# Side-chain replacements in a nanobody against a GntR-family regulator

The target is a GntR-family transcriptional regulator from the Terrabacteria group, possibly a single domain of it. The site is a patch of helices and adjoining loops.

Target sequence: MIQISYQDPRPIYEQVRDAYRQQILAGVLEPGVQLPSVRELSSRLAVNPNTIQRAYRELEQEGCISSVRGKGSFVADVSGAAEARRRELFERFDQLVHELESLGVTPAELGQRVGGGEG

Starting nanobody: QWQLVESGGGLVQAGGSLRLSCTASGFSISSYDMGWYRQTAGNEREWVALIWKSGETFYADSVKGRFTISRDNAKNTVYLQMNSLKPEDTAVYYCTASYIDDGGNDSEYWGQGTPVTVSS

The two are predicted to dock like this:
Amino acid sequence: MIQISYQDPRPIYEQVRDAYRQQILAGVLEPGVQLPSVRELSSRLAVNPNTIQRAYRELEQEGCISSVRGKGSFVADVSGAAEARRRELFERFDQLVHELESLGVTPAELGQRVGGGEG
Amino acid sequence: QWQLVESGGGLVQAGGSLRLSCTASGFSISSYDMGWYRQTAGNEREWVALIWKSGETFYADSVKGRFTISRDNAKNTVYLQMNSLKPEDTAVYYCTASYIDDGGNDSEYWGQGTPVTVSS
């Protein structure tokens, strides 16, 4: 169940989008789970249906959900995309580490920066 | 050049009814989703009802079963029939027109508002 805040400076559609994105990426909402309909969510939150529709459209564009006409909106499997992104980031990280080591930075120094001095 | 003009607000006893009207000029509502919001002093505007250009209607839970939104494209007018009014329905009511194109470019127009007071 998501909630919105009028004291939050983000537009309402961003709050809805971000809340579902977080639950989906964290695995709280598993692939195949159906999200509330636009009608149901808009009525419950007292939020304009077009605002909910925009949030759902953006989630679909990001690959977090898939919408099936007449059936609803369903959580997509984002595990592959998240894993591919992690792999890409580690490749860039490794390139930076190699460059730093060429400049004389030791593995111990790199470990301290990543570990915050504790381990 | 374009305008949304609300009318039909006023003072009414609890349990009574009012019908708000919103007439557009300068554009045709047939291409727009039309809606109503309301605002009480010191609070944010609250969404009340929406009718899509297709005719499909939506309501906030607080008004469902009591309020009915309708549109008459030939008269370029949208209506809000408010029945079984309660003191908490007291607010300034605003008509809106929204257009969402396929590029994600939203347009939203607002009327000046019509006050509604529901006395206990």

The site centres on target A46, V47, N48, P49 and N50, flanked by target R39 and S43 on one helix and target Q53 and R54 on another. The nanobody meets it with its framework and its three binding loops, CDR1 to CDR3. Residues belong to the nanobody unless marked as the target's.

All structures and binding effects here are computed, not measured. Each round modifies the incumbent, the best design so far, and is compared with it.

## Round 1: F58S

Problem. What happens when serine replaces this CDR2 phenylalanine?

Solution. The replacement is predicted to diminish binding greatly. F58 rests against target R39 and P49, whereas the variant has no reliable pose. Serine is probably too small and polar to cover the proline ring and the arginine's hydrocarbon stem.

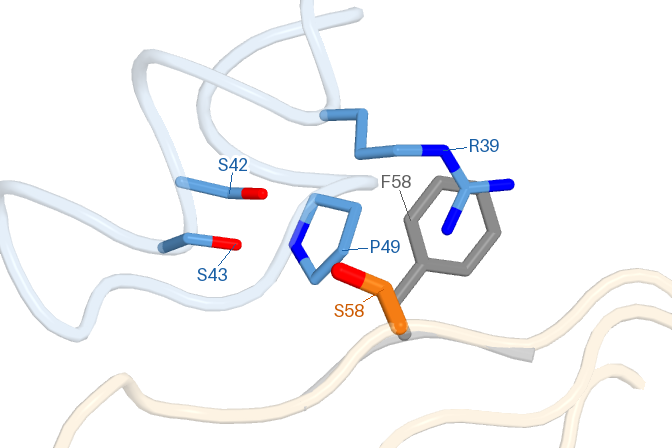
F58S overlaid on the earlier pose, with the old side chain gray, the new one orange, and target R39, S42, S43 and P49 blue. The close-ups each come from a single predicted structure, whose polar contacts are dashed; the text goes by what most predictions agree on, which may be fewer bonds.

## Round 2: D33T and F58W

Problem. How does threonine in CDR1 fare alongside a larger ring at 58?

Solution. The pair is predicted to diminish binding. It alters both D33, which hydrogen-bonds to target N50, and the ring lying on target R39 and P49. The new contacts are uncertain, and neither replacement can be blamed alone.

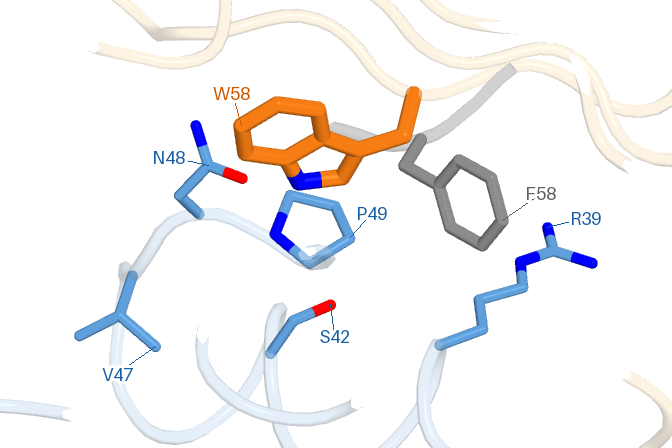
F58W beside target R39, S42 and P49.

## Round 3: F58V, S98V and D106Y

Problem. What follows from valine at 58, with valine and tyrosine in CDR3?

Solution. Predicted binding diminishes sharply, and no dependable pose emerges. Tyrosine cannot keep D106's salt bridge to target R54, and V58 lacks the ring that covers target P49. S98 only grazes target N50 beforehand. Any of the three could contribute.

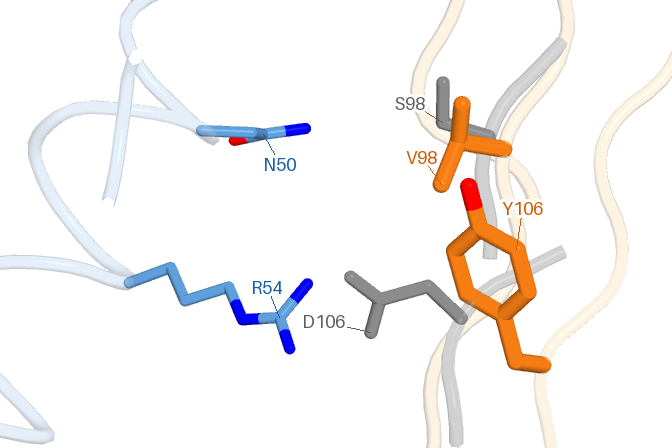
D106Y and S98V overlaid on the earlier pose, near target N50 and R54.

## Round 4: F58L and D106S

Problem. What do leucine at 58 and serine at 106 do together?

Solution. They are predicted to diminish binding greatly, leaving the pose unresolved. Leucine is hydrophobic but offers target R39 and P49 no flat face, while serine removes the charge that pairs with target R54. Either loss may matter.

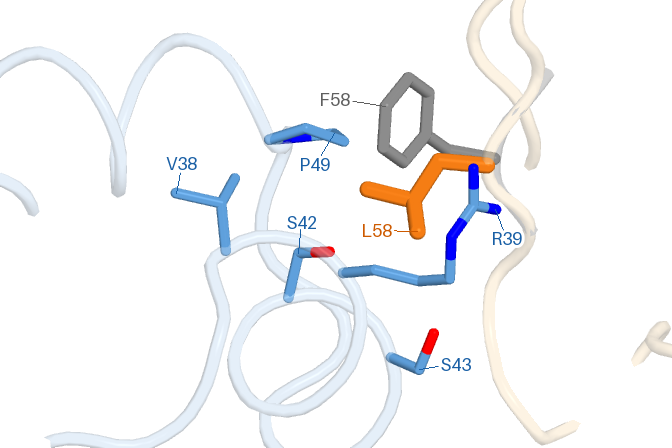
F58L overlaid on the earlier pose, near target R39, S42 and P49.

## Round 5: D33S and F58W

Problem. What if tryptophan at 58 comes with serine at 33?

Solution. This combination is predicted to diminish binding severely. Contacts with target N50, R39 and P49 give way to an uncertain pose. Only position 33 differs from round 2, suggesting that, alongside W58, threonine is tolerated better than the smaller serine.

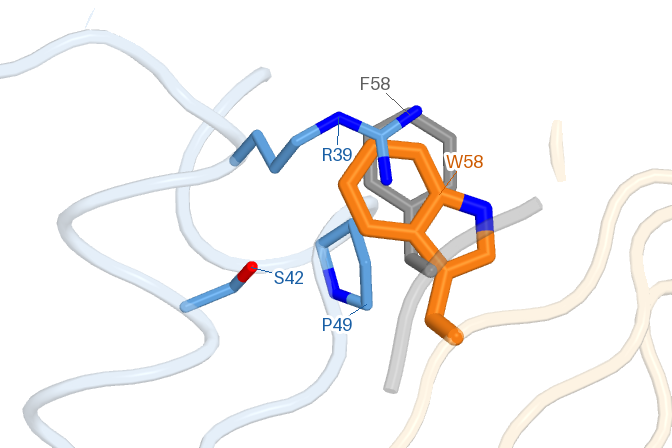
F58W with target R39, S42 and P49.

## Round 6: W52L

Problem. How does leucine compare with this CDR2 tryptophan?

Solution. Leucine is predicted to diminish binding greatly. W52 hydrogen-bonds to target N50 and lies against target Q53, while the variant cannot be placed reliably. Losing both the ring's NH donor and its broad surface is the likely cause.

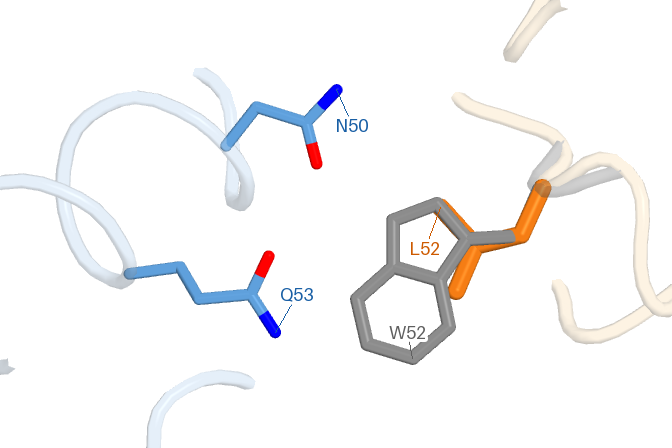
W52L overlaid on the earlier pose, near target N50 and Q53.

## Round 7: T57A and I100F

Problem. What comes of alanine in CDR2 and phenylalanine in CDR3?

Solution. Together they are predicted to boost binding, and both enter the incumbent. Position 57 bonds to target R39 through its backbone, which alanine preserves. I100 only brushes target N50 and R57, whereas F100 settles against that arginine. The added packing may explain the gain, though neither replacement is tested alone.

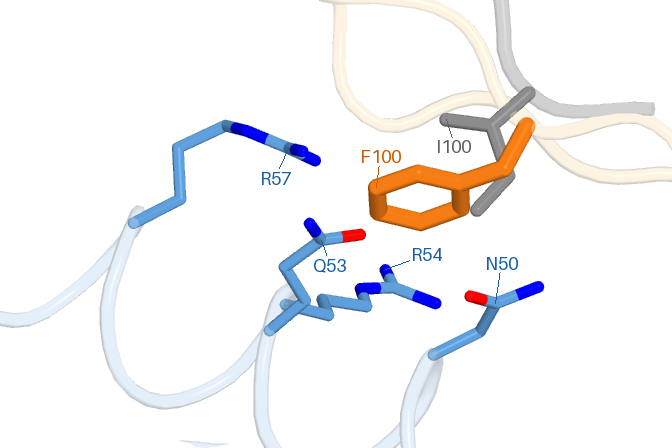
I100F among target N50, Q53, R54 and R57.

## Round 8: D33E, F58G and F100I

Problem. How does the design respond to a longer acid at 33, glycine at 58 and isoleucine at 100?

Solution. Modelled binding diminishes steeply, with no trustworthy pose. The rings contacting target R39, P49 and R57 disappear, and glutamate may overreach the bond to target N50. These effects cannot be separated.

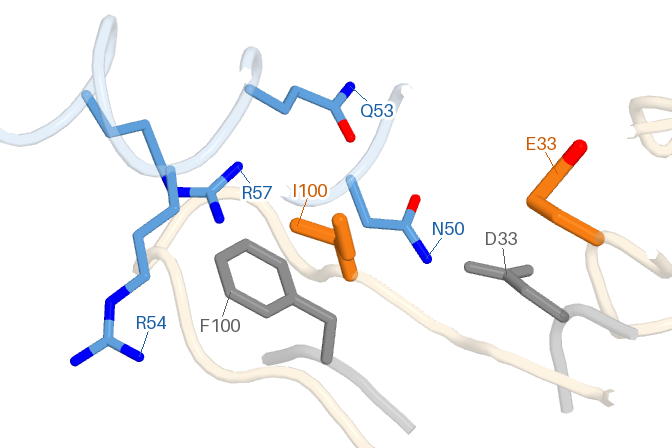
F100I and D33E with target N50, Q53, R54 and R57.

## Round 9: S98E

Problem. What does glutamate do in place of this CDR3 serine?

Solution. It is predicted to boost binding and joins the incumbent. Serine scarcely reaches target N50, but glutamate hydrogen-bonds to both target N48 and N50. Its length plausibly brings the carboxylate, a good acceptor, within range of their amide groups.

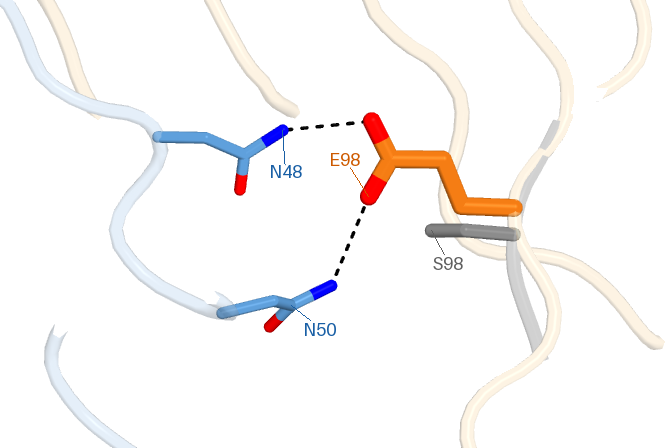
S98E beside target N48 and N50.

## Round 10: L50F, Y59R and D106G

Problem. How do two CDR2 replacements fare with glycine in CDR3?

Solution. The trio is predicted to diminish binding greatly, and its pose is uncertain. In the incumbent, L50 sits against target P49, Y59's backbone bonds to target S43, and D106 now only skims target R54. Crowding by F50 is one possible cause.

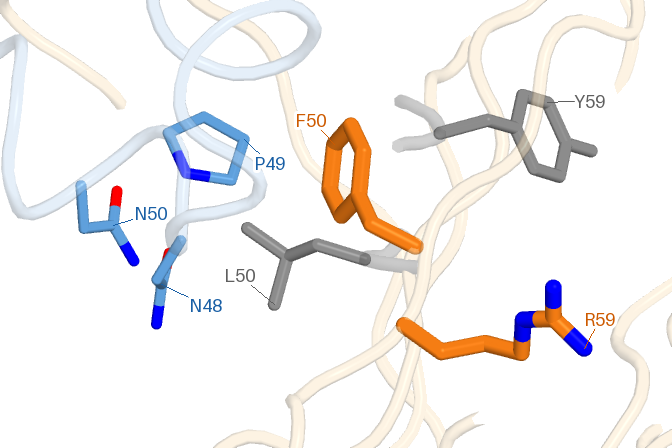
L50F and Y59R, shown with target N48, P49 and N50.

## Round 11: Y32F, F100E and S107I

Problem. What results from removing a CDR1 hydroxyl while placing glutamate and isoleucine in CDR3?

Solution. The set is predicted to boost binding, and all three carry forward. Position 32 has no lasting contact before or after. F100, by now resting on target R54, becomes a glutamate without a steady partner. I107 gains a glancing contact with target N48, and W52 regains its packing against target Q53. These contacts do not clearly explain the gain.

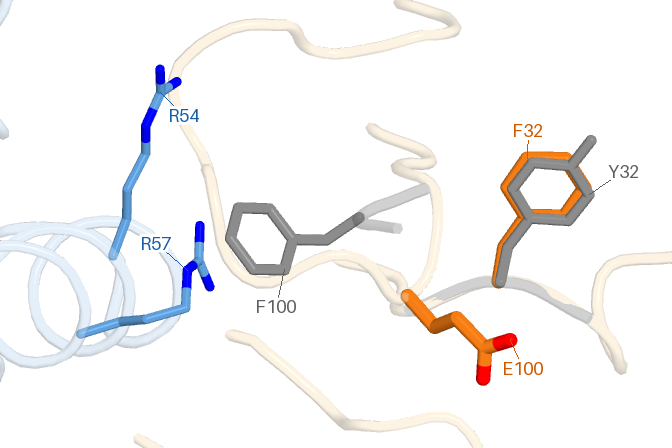
F100E and Y32F, shown with target R54 and R57.

## Round 12: F58Q

Problem. How does glutamine perform at 58?

Solution. It is predicted to diminish binding sharply. Q58 still lies against target R39 and P49 and adds hydrogen bonds to target S43 and the backbone of target R39. However, A57 loses its backbone bond to that arginine, and W52's packing shifts from target Q53 to P49. New polar bonds apparently cannot replace the ring's fit.

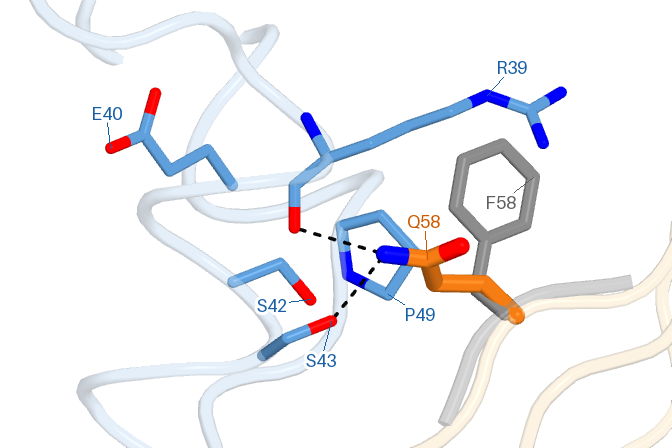
F58Q among target R39, S43 and P49.

## Round 13: E56W, D102N and N105F

Problem. What is the effect of removing two acids and adding two aromatics across CDR2 and CDR3?

Solution. Predicted binding diminishes greatly. E56's salt bridge to target R39 becomes a faint tryptophan contact. Position 102 loses its light touch on target R54, position 105 leaves target Y13, and K64 loses its hydrogen bond to target S43. The salt bridge is a plausible cause, but is not isolated.

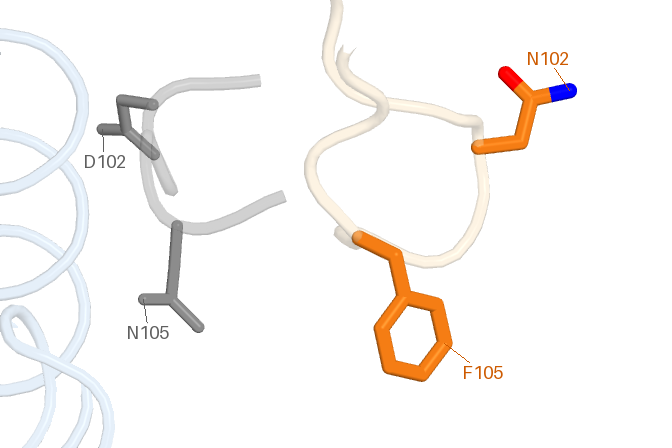
N105F and D102N, with the old binder overlaid on the new pose and no target residue near enough to draw.

## Round 14: F58R

Problem. What happens with arginine at 58?

Solution. Arginine is predicted to diminish binding severely, and no convincing pose remains. It presumably gives up the ring's packing on target P49 while bringing a positive charge beside target R39.

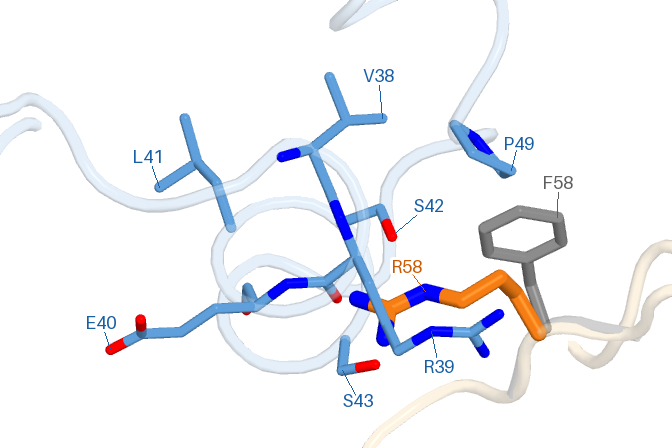
F58R overlaid on the earlier pose, near target R39, S42, S43 and P49.

## Round 15: F58D and N105D

Problem. How do aspartates fare at these CDR2 and CDR3 positions?

Solution. They are predicted to diminish binding greatly. D58 forms a salt bridge with target R39, as does D101 with target R57. Where N105 leans on target Y13, D105 contacts target P11 and I12 and bonds to the backbone of target I12 and Y13. Yet position 58 leaves target P49, which W52 now touches, and the bonds from W52 to target N50 and A57 to target R39 vanish. The central losses seem to outweigh the additions.

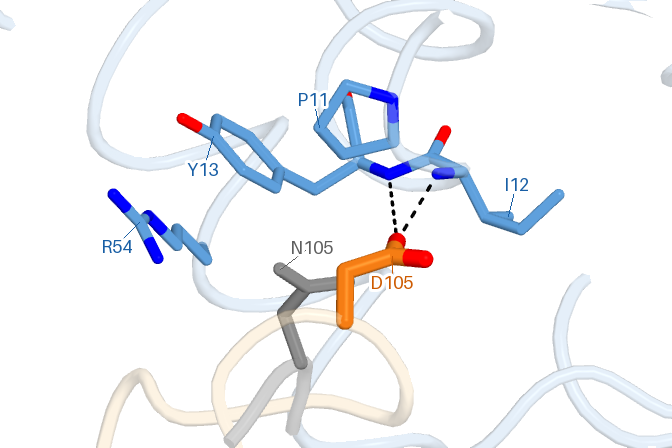
N105D with target P11, I12, Y13 and R54.

## Round 16: E56D and E98D

Problem. What follows when two glutamates shorten but keep their charge?

Solution. The change is predicted to diminish binding steeply, leaving the pose in doubt. E56 pairs with target R39, and E98 bonds to target N48 and N50. Aspartate, one carbon shorter, may fall short at either position or both.

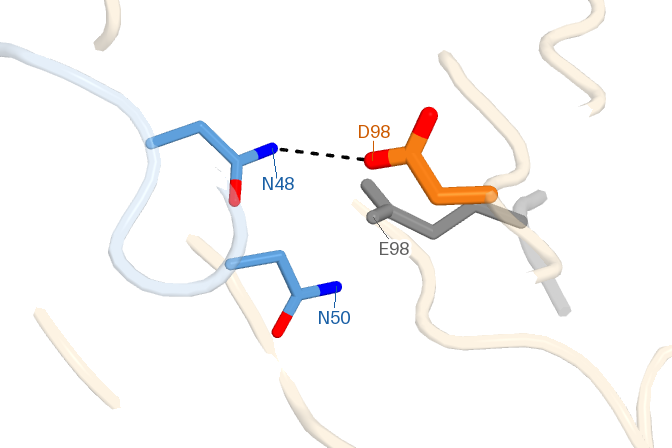
E98D beside target N48 and N50.

## Round 17: W52Q

Problem. How does glutamine compare with tryptophan at 52?

Solution. Glutamine is predicted to diminish binding. The hydrogen bond to target N50 fades to a marginal contact, and packing against target Q53 is lost. With round 6, this suggests that neither polarity nor hydrophobicity alone substitutes for tryptophan.

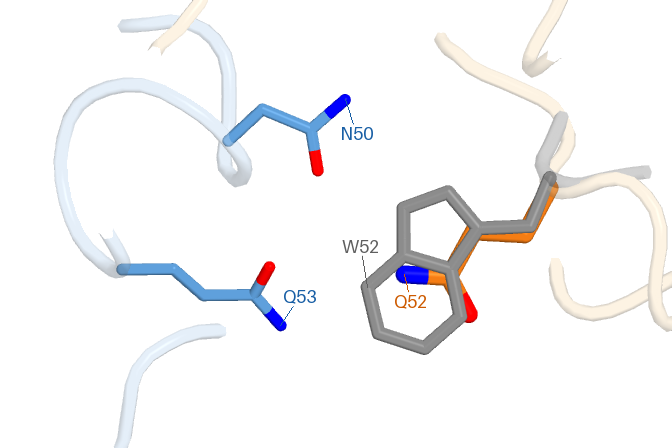
W52Q beside target N50 and Q53.

## Round 18: F58P and G104K

Problem. What do proline in CDR2 and lysine in CDR3 bring?

Solution. Computed binding diminishes greatly, without a credible pose. Proline removes the aromatic face from target R39 and P49 and may distort the backbone. Lysine may crowd target N48, N50 and T51, which G104 just brushes.

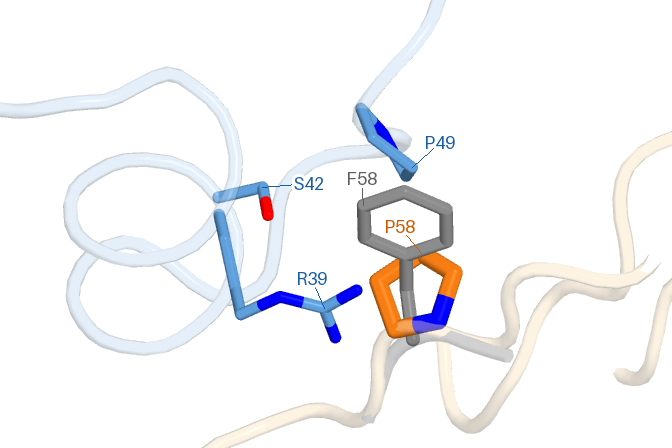
F58P overlaid on the earlier pose, near target R39, S42 and P49.

## Round 19: D33N, L50F and Y59S

Problem. How does an amide in CDR1 combine with these CDR2 replacements?

Solution. The three are predicted to diminish binding greatly. The original residues contact target N50, P49 and S43 respectively, and the new contacts are uncertain. L50F also appears in round 10, which casts suspicion on it without isolating it.

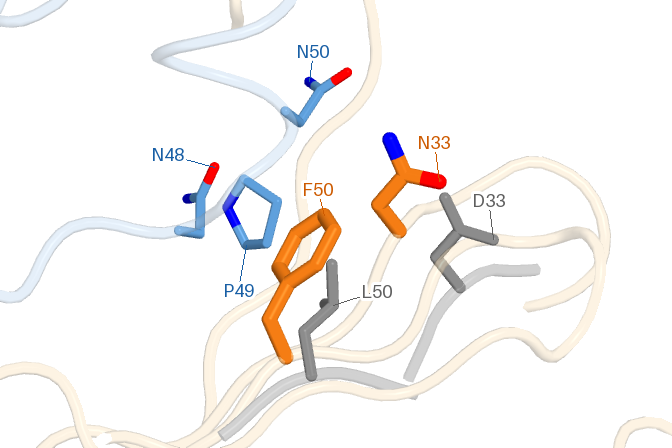
L50F and D33N with target N48, P49 and N50.

## The best design

The round 11 design ranks highest. Relative to the start it carries Y32F, T57A, S98E, I100E and S107I, which together are predicted to boost binding greatly. Confidence in its modelled interface is moderate.

Final nanobody: QWQLVESGGGLVQAGGSLRLSCTASGFSISSFDMGWYRQTAGNEREWVALIWKSGEAFYADSVKGRFTISRDNAKNTVYLQMNSLKPEDTAVYYCTAEYEDDGGNDIEYWGQGTPVTVSS

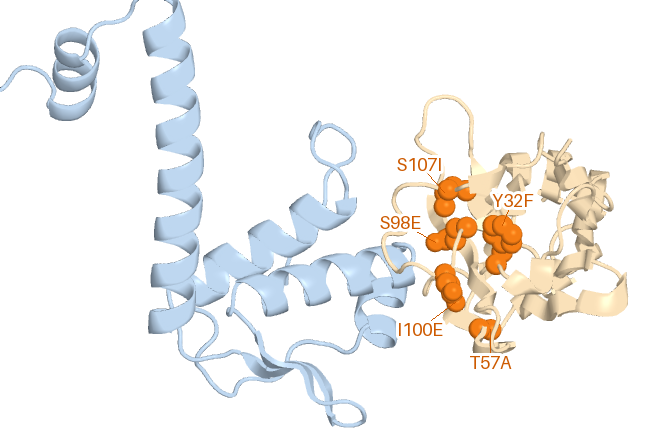
The final complex, with the target pale blue, the binder pale orange and side chains that differ from the start as orange spheres.

## What this target wants

The predictions favor hydrophobic cover around target P49, supplied by W47, L50 and F58, with hydrogen bonds from Y37 and E98 to target N48 and from D33, W52 and E98 to target N50. Single replacements give the clearest support to phenylalanine at 58, tryptophan at 52 and glutamate at 98. Evidence for a long acid at 56, facing target R39, comes only from combined replacements.

Positions 57, 59 and 61 bond through their backbones to target R39 or S43, and alanine suffices at 57. At the edges, E44 meets target Y6, K64 bonds to target S43, and N105 rests on target Y13.

The predictions disfavor every tested departure from F58 or W52 and, less certainly, changing D33, enlarging L50 or shortening the glutamates at 56 and 98. They favor new polar contacts that leave the central packing intact.